Side-chain swaps in a nanobody modelled against a Bacteroidota cytidine deaminase

The starting design was a 123-residue nanobody (VHH) that sat against a lysine-rich helix of its target, a cytidine deaminase from Bacteroidota, with CDR3 reaching across to a nearby strand.

Target sequence: MKKTNFKFEYEVYDSIDELNEQDAKLIEKARKVTKLAYAPYSHFHVGAAAILSNGKIITGTNQENASYPVTICAERSLLSAASSLYPNASVQTMAISYHNQVENASSLKPISPCGMCRQSIMEYEVRANSPIRIILSGIDGKIFIINTIKHLLPLSFTSADLK

Starting design: QVQLQESGGGLVQAGSSLRLACAATGSISSLDIMGWYRQAPGKQRGMVAIITSGGSTLYADSVKGRFTISRDNAKNTVYLQMNSLKPEDTATYYCHAEQYEGGYVVGEFDEYWGQGTQVTVSS

The two are predicted to dock like this:
Amino acid sequence: MKKTNFKFEYEVYDSIDELNEQDAKLIEKARKVTKLAYAPYSHFHVGAAAILSNGKIITGTNQENASYPVTICAERSLLSAASSLYPNASVQTMAISYHNQVENASSLKPISPCGMCRQSIMEYEVRANSPIRIILSGIDGKIFIINTIKHLLPLSFTSADLK
Amino acid sequence: QVQLQESGGGLVQAGSSLRLACAATGSISSLDIMGWYRQAPGKQRGMVAIITSGGSTLYADSVKGRFTISRDNAKNTVYLQMNSLKPEDTATYYCHAEQYEGGYVVGEFDEYWGQGTQVTVSS
Repeated sequence: MKKTNFKFEYEVYDSIDELNEQDAKLIEKARKVTKLAYAPYSHFHVGAAAILSNGKIITGTNQENASYPVTICAERSLLSAASSLYPNASVQTMAISYHNQVENASSLKPISPCGMCRQSIMEYEVRANSPIRIILSGIDGKIFIINTIKHLLPLSFTSADLK
Repeated sequence: QVQLQESGGGLVQAGSSLRLACAATGSISSLDIMGWYRQAPGKQRGMVAIITSGGSTLYADSVKGRFTISRDNAKNTVYLQMNSLKPEDTATYYCHAEQYEGGYVVGEFDEYWGQGTQVTVSS
């Protein structure tokens, strides 16, 4: 029996003021569009913003459904829009934010994408053969930057596994 | 296209109030997000407050409890009530608006900026 390790580094910032201008703009946009999400069941509003290789900025929000499996997360709605509007552009950086509107809830700690969204982002990295930088933050507070979705999805399933 | 015209800036003493207004012209449909940004000399432009066509708001921490954003969708006008002004609030205030293609909230969008109005708060 042999043990092996998986290690990765991610960046931690205390506030949006420590970011470069482009990254700050993306997380600000993600925070802003949380107000446009449809979350009547969870009250957990998620917003995403990404810059594409062609310089365009695309947004997404979570869109809940009374049949919960039909719900679409912000990251997947963004990726679908980007692919439809700009099929030849890659996603370079995606910022994800949330606002938990449950009474007395905090929205200051960064959260990660759910497993379905990690798998969806992985597909777009594979398609472009290019990493997607992920910026994670709440409505305010600390910010995490992860340089590739592969760090959040070790031993992932990709199209290479279907061959 | 959409044009944004700010009004209501000026020079006031600390502790005073000001009310900014921004009227959008040329708009045929409601703008999905309207708001205010500010830029002090040597600083990056930063969000102050935004309001959606549905009335949801977001404020910068530095202005929470002191500033109130509102909008009149029929007039395509957004207002910023600024109370308990501090010298740190001194900046050029820019009106901002966003309109999403086909009325959808997600995806691609157009954005518009006003020319700015100066607010100066003396101590």

Residues are numbered sequentially along each chain, not by an antibody scheme. The nanobody's framework, CDR1 and CDR2 met the target helix around E28, K32, K35 and L36. CDR3 paired a glutamate with target K29 and K32, hydrogen bonded to the strand at T59, and extended to L85 and Y86. All structures and effects here came from comparing computer predictions, and none was measured. Each mutant was compared with the parent sequence, meaning the best design up to that point.

The first swap, G107->S in CDR3, weakened the modelled interaction. The glycine had hydrogen bonded through its backbone to target T59, including a main-chain pairing. The mutant had no reliable pose, so its contacts could not be read, but such a close approach may leave little room for a side chain.

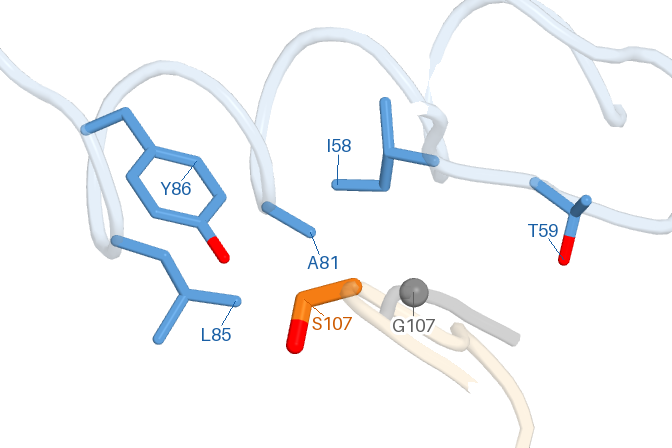
G107->S near target I58, T59 and L85, with the old side chain in gray, the new one in orange and target residues in blue. Here and below, any dashes link polar atoms that lie close in one sampled model; only those that persist from model to model count as bonds in the text.

With E98->P in CDR3, the modelled interaction became far weaker. The glutamate had formed salt bridges with target K29 and K32, and the mutant could not be placed with confidence. Proline removes the charge and restricts the backbone, and either could have contributed.

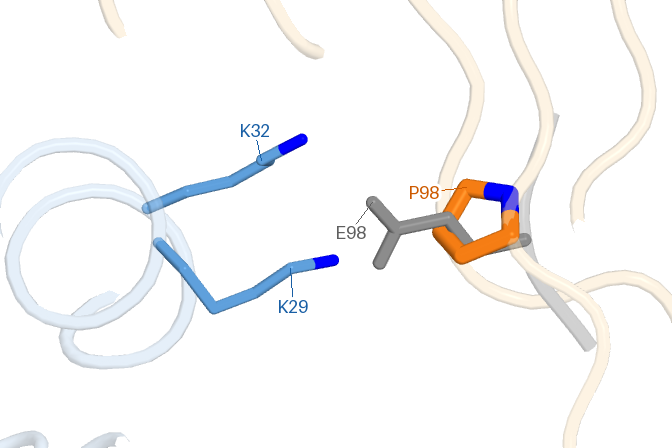
E98->P laid onto the parent's pose, beside target K29 and K32.

Y100->D, also in CDR3, made the predicted interaction much weaker. The tyrosine had rested against target L36, whereas the mutant's position was uncertain. A short, charged aspartate is probably a poor cover for a leucine surface.

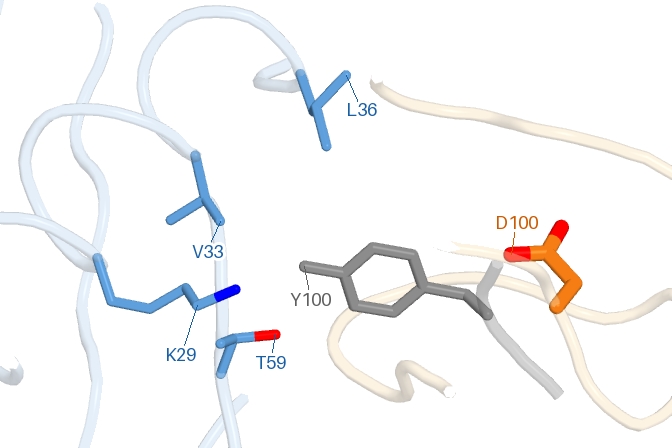
Y100->D superimposed on the parent's pose, with target K29, V33, L36 and T59.

V106->G left the modelled interaction about the same. This CDR3 valine had only grazed target T59, G60 and T61, and the glycine likewise brushed T59, G60, S77 and A81. Nanobody Y100 gained packing against target T59. The valine side chain seemed to contribute little, and the parent was kept.

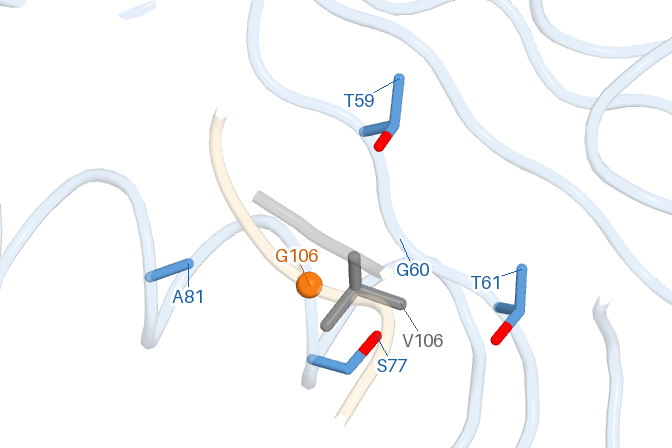
V106->G among target T59, G60, T61, S77 and A81.

In CDR2, I50->T gave a weaker modelled interaction. The isoleucine had lain against target K32, and no dependable pose emerged for the threonine mutant. Lysine has a long hydrocarbon stem, which a smaller, more polar residue may cover less well.

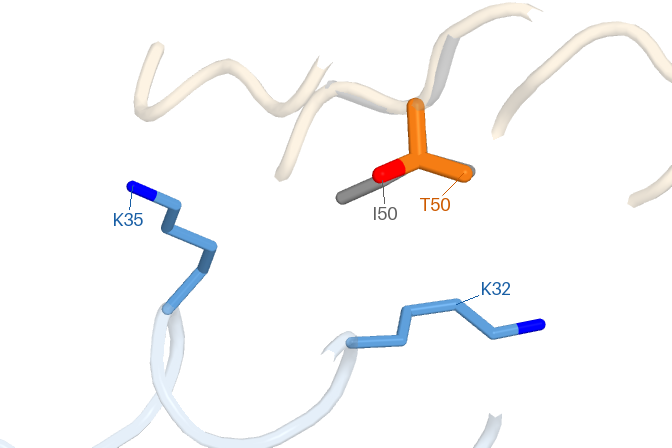
I50->T overlaid on the parent's pose, next to target K32 and K35.

The modelled interaction weakened with Y100->G. The side chain that had met target L36 was gone, and the binding pose was unresolved. Together with the aspartate result, this suggested that the position needed nonpolar bulk.

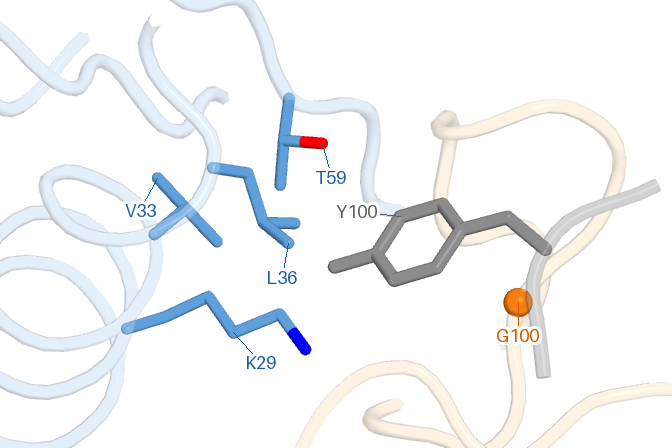
Y100->G with target K29, V33, L36 and T59.

E98->F produced a far weaker predicted interaction. Phenylalanine could not replace the glutamate's salt bridges to target K29 and K32, and the mutant had no trustworthy placement. Since two very different uncharged residues had fared similarly, loss of the negative charge was the likeliest shared cause.

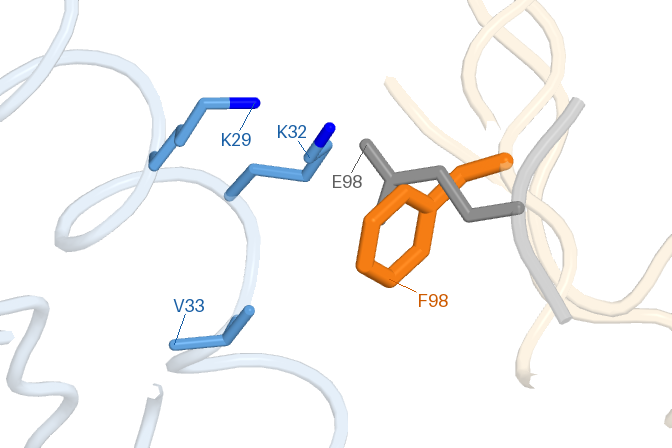
E98->F beside target K29, K32 and V33.

For I50->L, the modelled interaction was weaker. Leucine matches isoleucine in size and is similarly hydrophobic, yet the pose that had held this residue against target K32 was no longer predicted with confidence. Taken with the threonine mutant, this pointed to a need for isoleucine's particular shape as well as its nonpolar character.

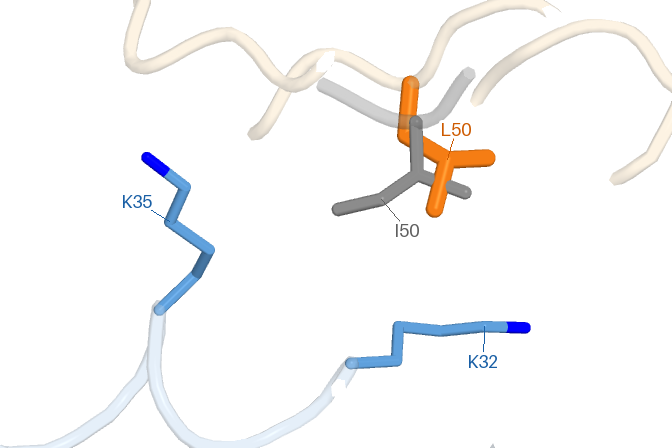
I50->L near target K32 and K35.

T52->M in CDR2 also weakened the modelled interaction. The threonine had sat against target K35, and the mutant did not settle into a clear pose. The longer methionine may have been hard to accommodate, though there were no reliable contacts to confirm this.

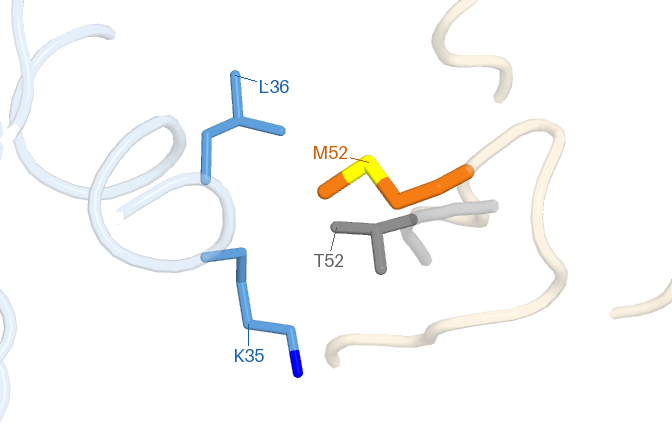
T52->M with target K35 and L36.

H96->D, at the base of CDR3, made the modelled interaction stronger. The histidine had hardly reached target K32, while the aspartate formed a salt bridge with it. Elsewhere, nanobody Y37 gained packing against that lysine, and nanobody K43 packed and formed a salt bridge with target D17. Nanobody D61 also no longer lay close to the like charge of target D140. An added acid plausibly suited this basic helix, although the other shifts may have helped too. This mutant became the parent sequence.

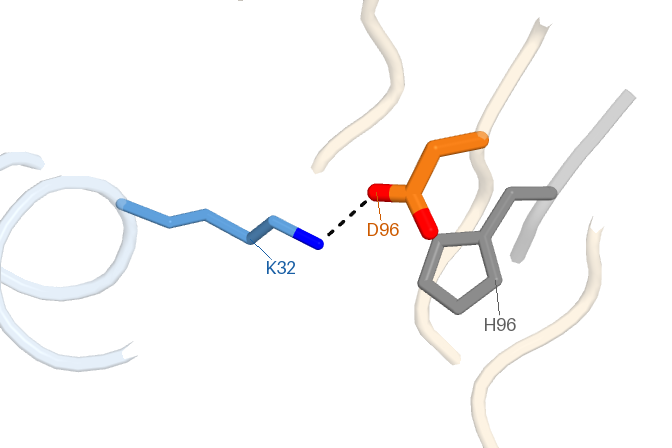
H96->D beside target K32.

On that parent, Y100->L made no appreciable difference to the modelled interaction. Leucine packed against target L36 as tyrosine had. Given the aspartate and glycine results, a sizeable hydrophobic side chain appeared to be enough, with no need for the ring or hydroxyl. The parent kept its tyrosine.

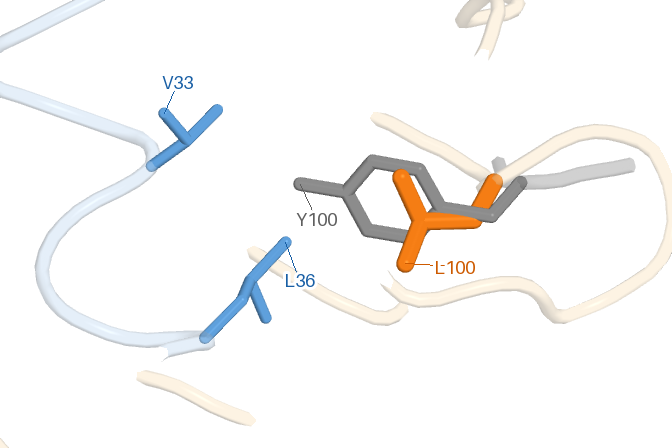
Y100->L next to target V33 and L36.

The predicted interaction grew stronger with E101->L in CDR3. Neither the glutamate nor the leucine made a consistent contact with the target, so the contacts did not explain the gain. The swap was carried forward alongside D96.

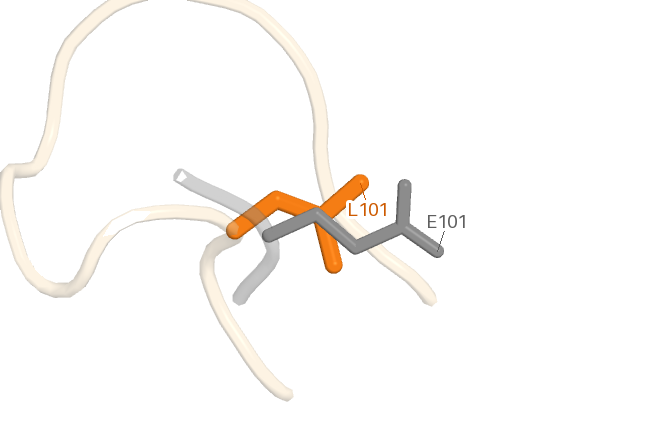
E101->L, with no target residue near enough to be drawn.

V105->G in CDR3 strengthened the modelled interaction. The valine had packed against target L36 and T61, and the glycine instead made a backbone hydrogen bond to target T59. Neighbouring nanobody Y104 gained packing against target Y38 and a backbone hydrogen bond to target T61, while nanobody E111 lost a salt bridge to target K32. Removing the branched side chain probably let the loop settle along the target strand, outweighing the lost contacts. The mutant became the new parent sequence.

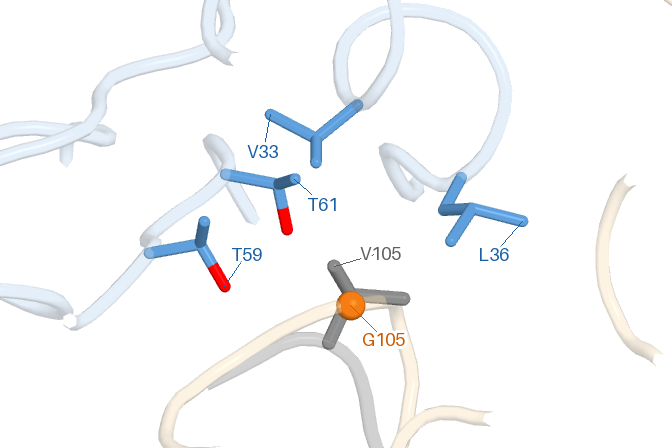
V105->G among target V33, L36, T59 and T61.

After Y104->F, the modelled interaction was essentially unchanged. Phenylalanine kept the packing against target Y38 and Q63 and the backbone hydrogen bond to target T61. The tyrosine hydroxyl therefore seemed dispensable, and the parent stayed as it was.

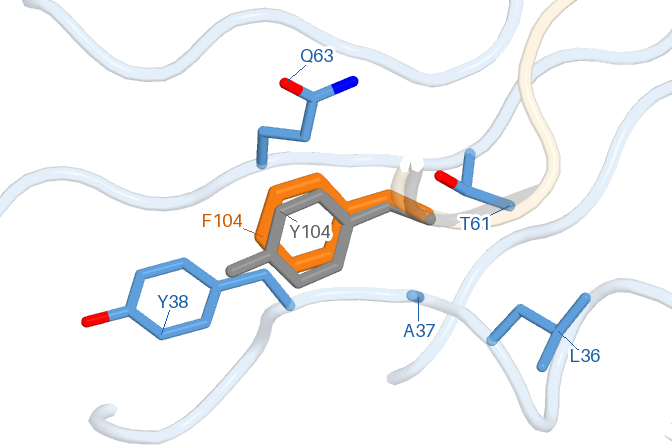
Y104->F near target Y38, T61 and Q63.

F109->Q in CDR3 left the predicted interaction at about the same strength. The phenylalanine had packed against target K29, I57 and T59, whereas the glutamine hydrogen bonded to the backbone of target I57. At target K32, a salt bridge from nanobody E111 returned and a hydrogen bond from nanobody Y37 disappeared. These gains and losses may have roughly cancelled, and the swap was not kept.

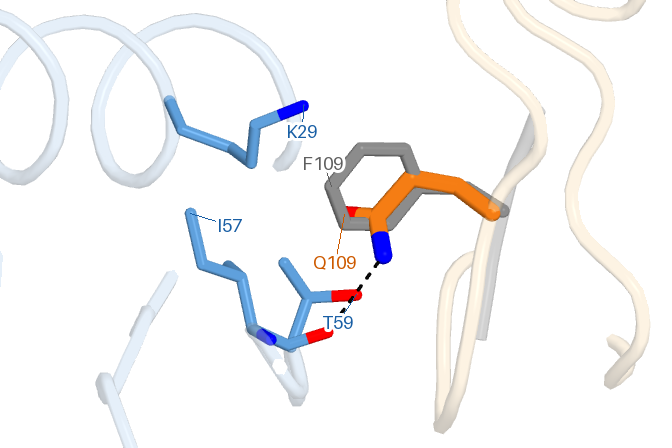
F109->Q with target K29, I57 and T59.

The best design overall carried H96->D, E101->L and V105->G. Its modelled interaction was far stronger than that of the starting design, and its interface was predicted with confidence.

Final design: QVQLQESGGGLVQAGSSLRLACAATGSISSLDIMGWYRQAPGKQRGMVAIITSGGSTLYADSVKGRFTISRDNAKNTVYLQMNSLKPEDTATYYCDAEQYLGGYGVGEFDEYWGQGTQVTVSS

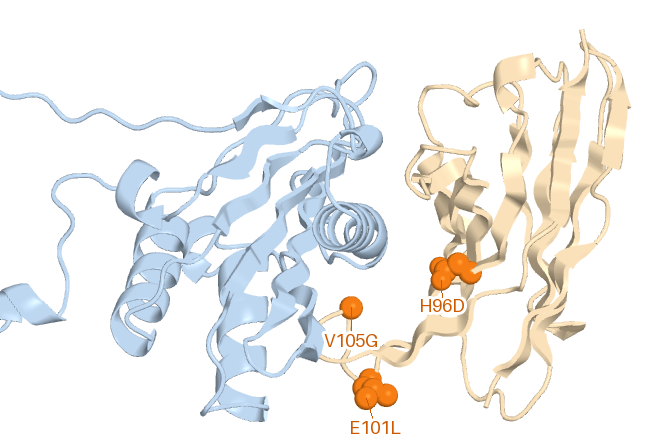
The whole final complex, with the target in pale blue, the nanobody in pale orange and the side chains changed by H96->D, E101->L and V105->G as orange spheres.

Against this target, the predictions favored acidic side chains facing the helix lysines. Nanobody E98 paired with target K29 and K32, and D96 with K32. They also favored close packing along that helix, with isoleucine at nanobody position 50 against target K32 and K35, threonine at 52 against K35, and tyrosine or leucine at 100 against L36.

Along the target strand, the models favored backbone hydrogen bonds, with nanobody glycines 105 and 107 meeting target T59. Either tyrosine or phenylalanine suited nanobody position 104, beside target Y38 and Q63. Position 106 tolerated glycine and 109 tolerated glutamine, while leucine was preferred to glutamate at 101 for reasons that remained unclear. On the same computed evidence, the changes to avoid in the nanobody were removing the charge at 98, putting aspartate or glycine at 100, reshaping I50, lengthening T52 to methionine, and adding even a serine side chain at 107.